Q: A glutamate on one helix of Pseudidiomarina arsenate reductase lies against a nanobody's tyrosine, isoleucine and tryptophan. Here are both chains, numbered sequentially rather than by an antibody scheme.

Target: MVVNTSQPILYGIPNCDTVKKAERWLNQHGIAYSFHDIRKQPLSKEQWQALVTLVGSEAIINKRSTSWRGLSESEQQLASSEAVVNLLQLHPTLMKRPLVTPIAATKPETFVIGFKEAVWAQEFQTA

Starting nanobody, the first baseline: QVQLQESGGGLVQAGGSLRLSCAASGSISGNFIMGWYRQAPGKQRELVAVIVSKYTEYADSVKGRFTISRDNAKNTVYLQMDSLRPEDTAVYYCNAIDFLRPLLEYWGQGTQVTVSS

The two are predicted to dock like this:
Amino acid sequence: MVVNTSQPILYGIPNCDTVKKAERWLNQHGIAYSFHDIRKQPLSKEQWQALVTLVGSEAIINKRSTSWRGLSESEQQLASSEAVVNLLQLHPTLMKRPLVTPIAATKPETFVIGFKEAVWAQEFQTA
Amino acid sequence: QVQLQESGGGLVQAGGSLRLSCAASGSISGNFIMGWYRQAPGKQRELVAVIVSKYTEYADSVKGRFTISRDNAKNTVYLQMDSLRPEDTAVYYCNAIDFLRPLLEYWGQGTQVTVSS
């Protein structure tokens, strides 16, 4: 089984302050990871669906973003996971950043989203 | 490398049931998101159901009628389709995405489901 050589993927956008804080924290704690730039390497609809299913439609969306404020009232209802996936394809900056998954290669369902030091310390310690 | 093989499609009357299976070969041991998608003639491919670990999502049009499940020991994902309607007629595709490498997607060849009125 080769999964033990895989490392967490951090999904984000370079030059985002929260992403930079998260990367610093990961480096300081010796946690290896791969960075995935969701603008330069867009995810497919199916790949977005996988992340939305893992994280949850409400939890994955950054409602404080400029992209959120630009959405119509009907779009802001987040009526289905498919609707959320379609929005993320058009506006990847709607994703709450960063998303890191998996936390451990042997636990593929684990993730953290948005940098919160206390939460990350607990999740990476118990992983 | 993962290969996906669907089975269980066929012709069924409205109100009937079918169980689709998708057997995976290779290293598919829970690191993959598994899903079912369908494409009717003249329409775009659409989500039916997806399973990530213990979490599932369904298209609104199939909620309450379809159930996705996974047997990790057999490397197989299933779609139980109940209360079938003619609008469920489509080619059904199994999809797998390597959760550790989200740019690696695998698709089956598809299995035809035809629901007669």

How do they meet?

A: That glutamate is target E46, contacted by binder Y37, I97 and W107. The binder's CDR2 covers target T53 and L54, while CDR3 reaches target I9, H36, P102 and P108. All structures and binding effects here are computed, and none has been tested experimentally.

Q: What does I97Y+F99M do in CDR3?

A: The mutant underperforms badly in silico. Binder I97 originally rests on target E46 and Q47, and F99 on target L54 and P108. The mutant has no reliable docked position, so its contacts are unknown and neither swap can be blamed alone.

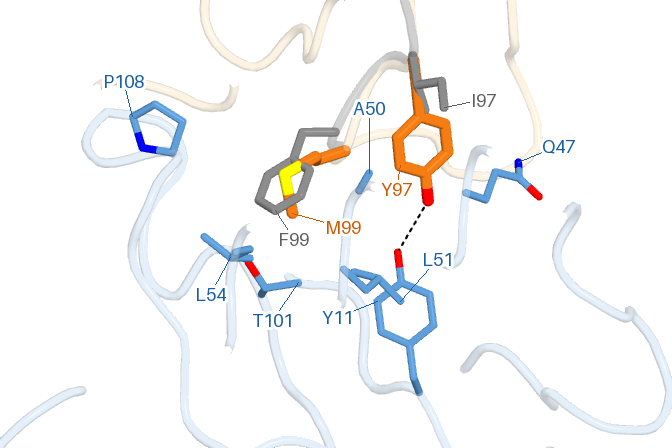
I97Y+F99M near target Q47, L54 and P108, with old side chains gray, new ones orange and target residues blue. Throughout, dashed lines are the polar contacts of just the one model drawn; the text goes by what most predictions agree on, which may be fewer bonds.

Q: And N31G in CDR1?

A: Predicted affinity holds steady. The asparagine only grazes target V3, A105 and P108, and glycine still brushes P108. A salt bridge appears between binder R45 and target E46, without a net benefit.

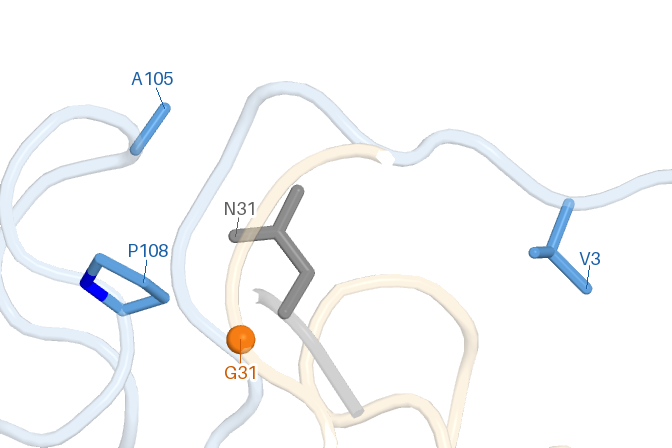
N31G beside target V3, A105 and P108.

Q: What about nearby S29N?

A: It ties with the baseline in the prediction. Neither serine nor asparagine keeps a lasting contact with the target, so the position seems to lie outside the interface.

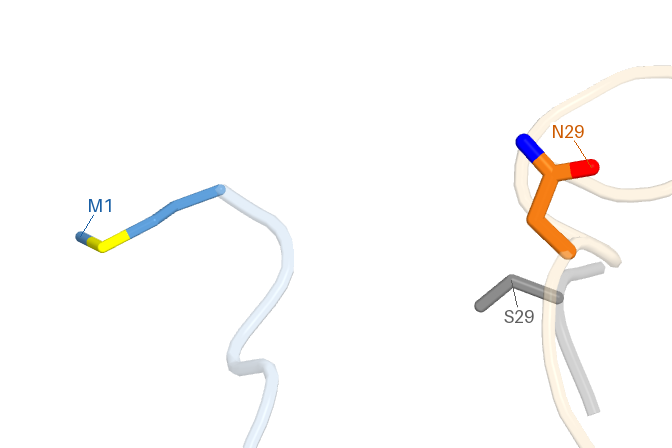
S29N with target M1.

Q: How does L103W fare in CDR3?

A: The modelled interface is about as good as before. Leucine leans on target H36, whereas tryptophan merely skims target Q47. The larger ring finds no close partner.

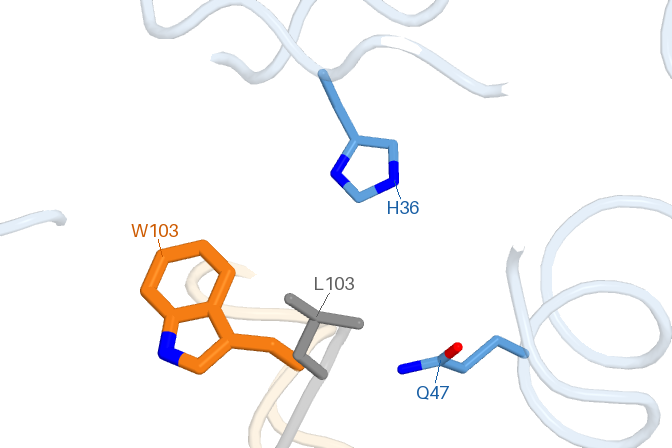
L103W near target H36 and Q47.

Q: What happens with F99L?

A: Predicted affinity increases sharply, and this mutant becomes the baseline. Phenylalanine presses on target L54 and P108, while leucine lightly touches target A50, P102, P108 and E109. Binder I33 gains target T53 as three CDR2 residues lose it, and binder L103 reaches target I9. The R45 salt bridge appears too, but it also accompanies neutral swaps. Perhaps the smaller side chain lets the loop settle more comfortably, though the contacts alone don't explain the gain.

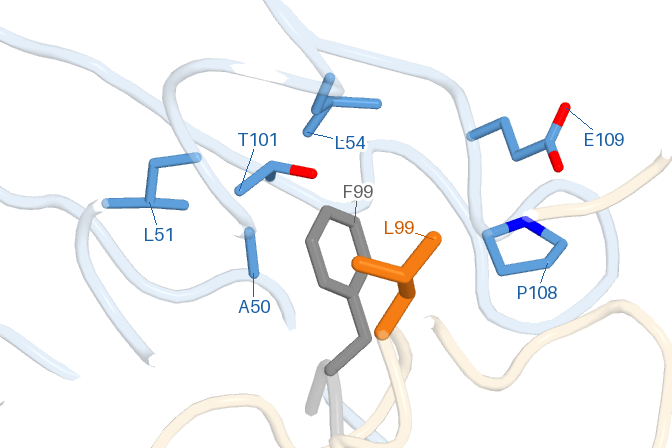
F99L among target A50, L54, P108 and E109.

Q: And P102L, further along the binder's CDR3?

A: It comes out behind in the prediction. Leucine keeps the backbone hydrogen bond to target Q47 but trades target I9 for Y11 and L51. Binder I33, N95 and L103 also lose contacts, while V50 and S53 gain some. Removing proline's constraint may shift the fit in this baseline.

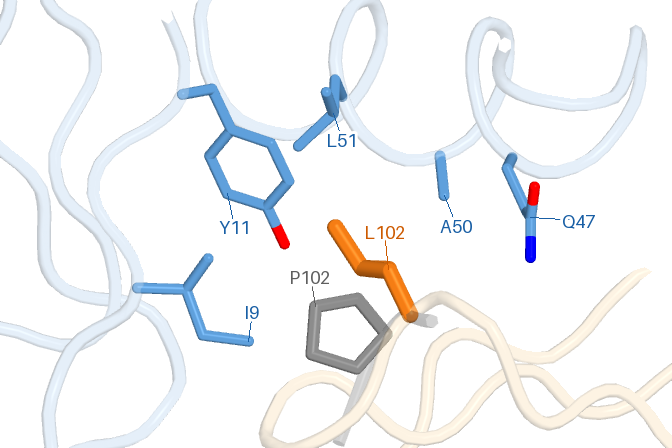
P102L among target I9, Y11, Q47 and L51.

Q: What does Y55K do in CDR2?

A: It is expected neither to help nor to hurt. Tyrosine lies against target T53, while lysine hydrogen-bonds to the backbone of target L54. The two interactions may be worth about the same.

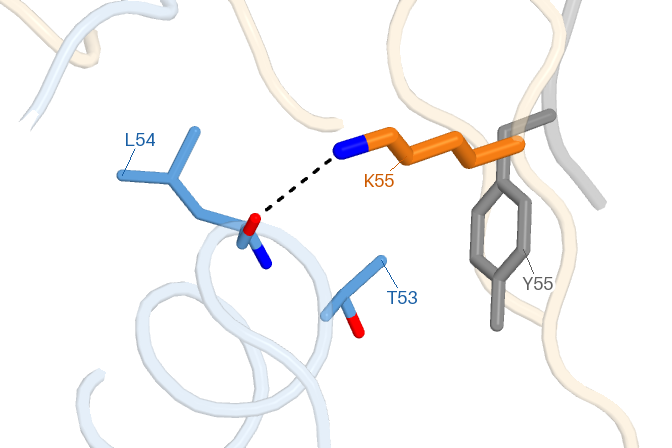
Y55K beside target T53 and L54.

Q: How about L100I in CDR3?

A: The modelled interface deteriorates severely. Leucine fits against target S6, P102, A105 and P108, with a backbone hydrogen bond to S6. Isoleucine loses that bond and only grazes target T5, I9 and A105. The two side chains are the same size, so branching next to the backbone probably spoils the fit among these target loops.

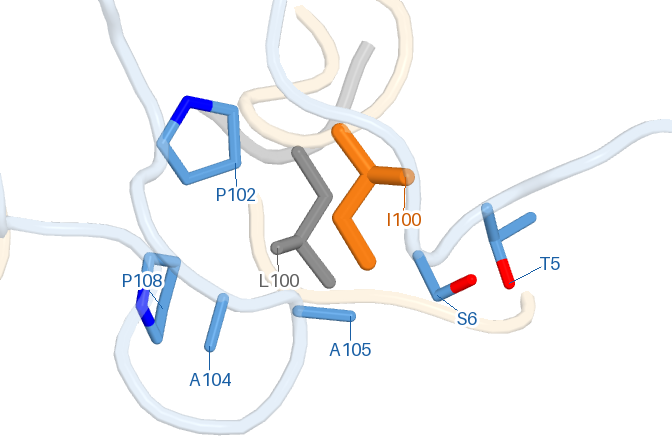
L100I among target S6, P102, A105 and P108.

Q: What comes of I33A in CDR1?

A: This mutant outperforms the baseline in silico and replaces it, carrying F99L along. Isoleucine touches target A50 and T53, and alanine keeps only A50. Binder V50 now meets target Q49 and T53, and binder V52 meets target A50, although binder E57 loses its hydrogen bond to target S81. Less bulk plausibly lets the helix sit closer to CDR2. Binder E46 also moves away from the like-charged target E82.

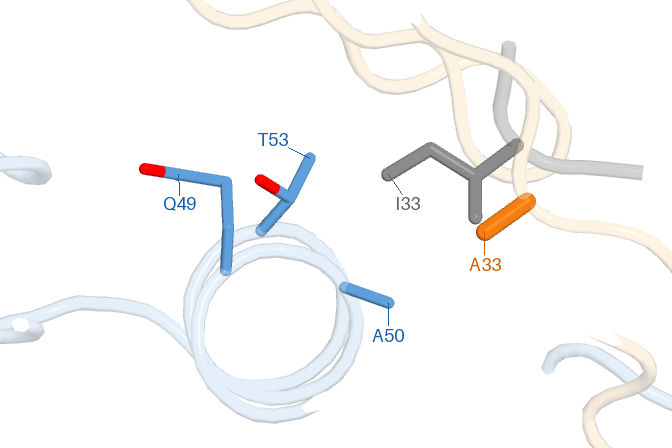
I33A facing target Q49, A50 and T53.

Q: And V52I+Y55R together in CDR2?

A: Predicted affinity is essentially unchanged. Isoleucine covers target A50, T53 and L54, just as valine does. Arginine replaces tyrosine's faint contacts with packing and a hydrogen bond to target L54's backbone, but binder E46 again approaches target E82. The swaps could be individually neutral or could offset each other.

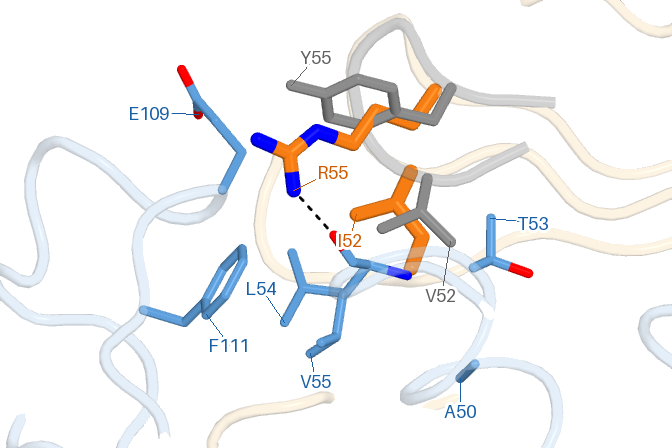
V52I+Y55R near target A50, T53 and L54.

Q: What about L103T?

A: It performs on a par with the baseline in silico. Leucine by now only brushes target Q47, and threonine brushes target H36 and Q47. There seems to be little hydrophobic contact to lose.

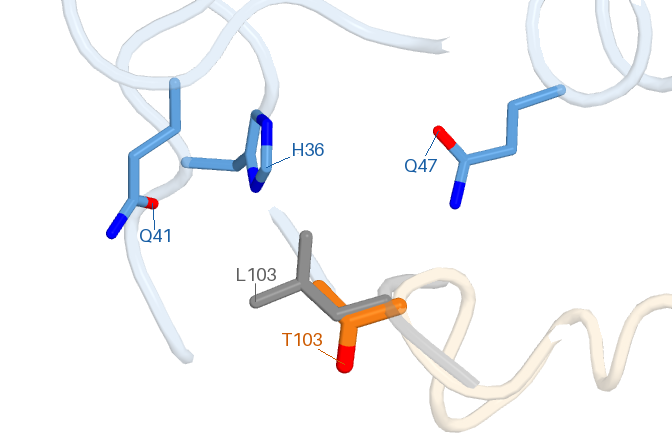
L103T near target H36 and Q47.

Q: How does E57R+R101Y fare?

A: The pair is expected to hurt. In CDR2, arginine keeps glutamate's contact with target T53 but loses target S81, and binder V52 slips off target A50. In CDR3, tyrosine is as loosely engaged as the arginine it replaces, skimming target N4, T5, S6 and I9. Losing S81 may matter, but neither swap is examined alone.

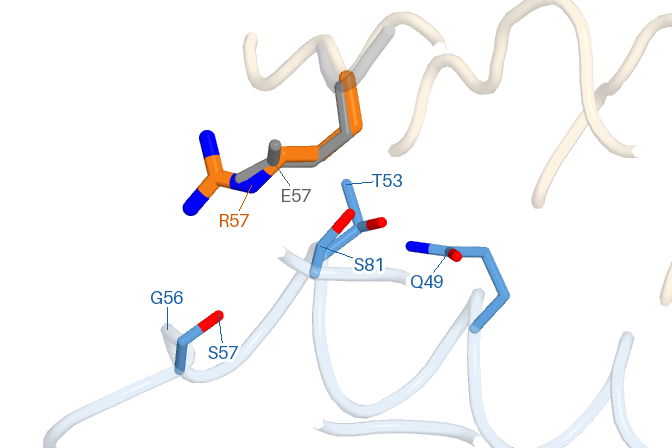
E57R near target T53 and S81.

Q: And L103F?

A: The prediction shows no real change. Phenylalanine lies against target H36 and Q41, where leucine only grazes target Q47. Added contact at this spot evidently doesn't guarantee an advantage.

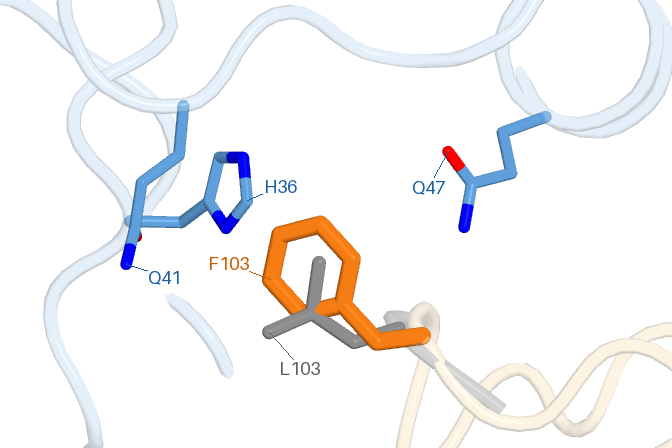
L103F beside target H36, Q41 and Q47.

Q: What does P102L do now that the binder carries I33A?

A: This time it comes out level in the prediction. Proline only lightly touches target I9 and Q47 here, while leucine contacts target Y11, L43, Q47 and L51, with a backbone hydrogen bond to Q47. The swap's cost seems to depend on its surroundings, perhaps because this proline has less grip to give up.

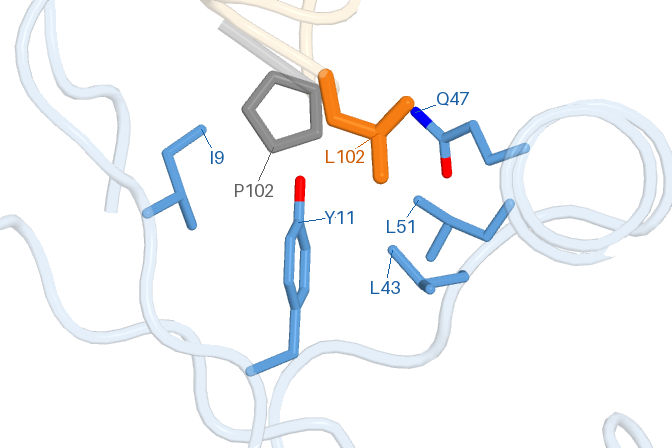
P102L among target Y11, L43, Q47 and L51.

Q: What about R101Q?

A: Predicted affinity stays about the same. Arginine skims target N4 and S6, and glutamine rests on target T5. The positive charge appears dispensable beside this uncharged stretch.

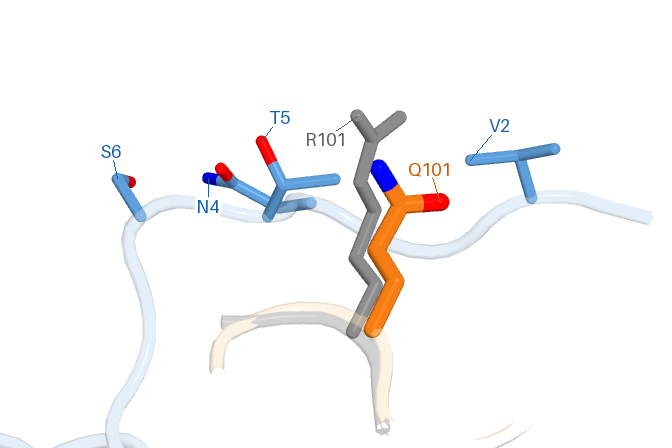
R101Q near target N4, T5 and S6.

Q: And E57D+L103M?

A: The modelled interface improves, making this mutant the baseline. Glutamate simply rests against target T53 and S81, whereas aspartate also hydrogen-bonds to both. Methionine settles on target H36, in place of leucine's slight touch on target Q47. The shorter acid may be better placed for the two hydroxyl-bearing residues, but the credit belongs to the pair.

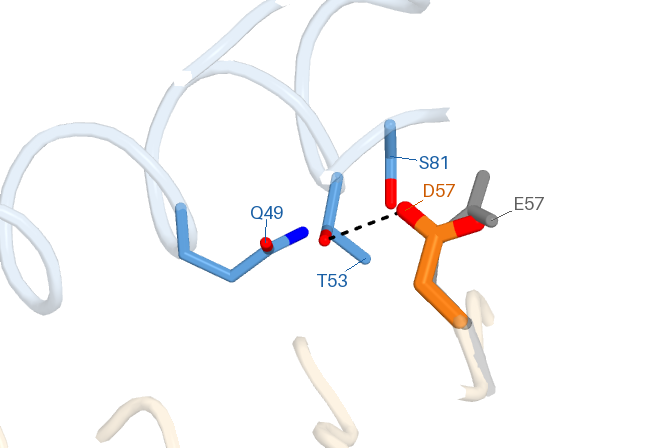
E57D beside target T53 and S81.

Q: Which design is best overall?

A: The one carrying I33A+E57D+F99L+L103M. It comes out far ahead of the start in the prediction, with a confidently modelled interface.

Its sequence: QVQLQESGGGLVQAGGSLRLSCAASGSISGNFAMGWYRQAPGKQRELVAVIVSKYTDYADSVKGRFTISRDNAKNTVYLQMDSLRPEDTAVYYCNAIDLLRPMLEYWGQGTQVTVSS

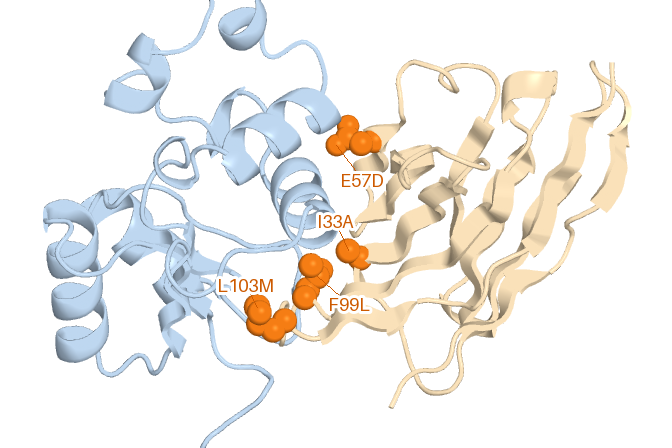
The final complex, with the target pale blue, the binder pale orange and the changed side chains as orange spheres.

Q: What does this target want from a binder?

A: The predictions favor a close fit along the helix running from target K45 to L54. Binder Y37, I97 and W107 surround target E46, and binder R45 supplies an opposite charge. Further along, they favor a small alanine at binder 33, with aliphatic side chains at binder 50 and 52 covering target Q49, A50, T53 and L54. Aspartate at binder 57 bonds to target T53 and S81, though its benefit is seen only together with L103M.

In CDR3, shape seems to matter more than bulk. The models prefer leucine to phenylalanine at binder 99 and leucine to isoleucine at binder 100. Proline at binder 102, facing target I9 and Y11, matches or beats leucine. Binder positions 29, 31, 55, 101 and 103 tolerate the single swaps examined, with no predicted gain. The changes to avoid, by these predictions, are L100I, a return to the larger residues at binder 33 and 99, and the combinations I97Y+F99M and E57R+R101Y.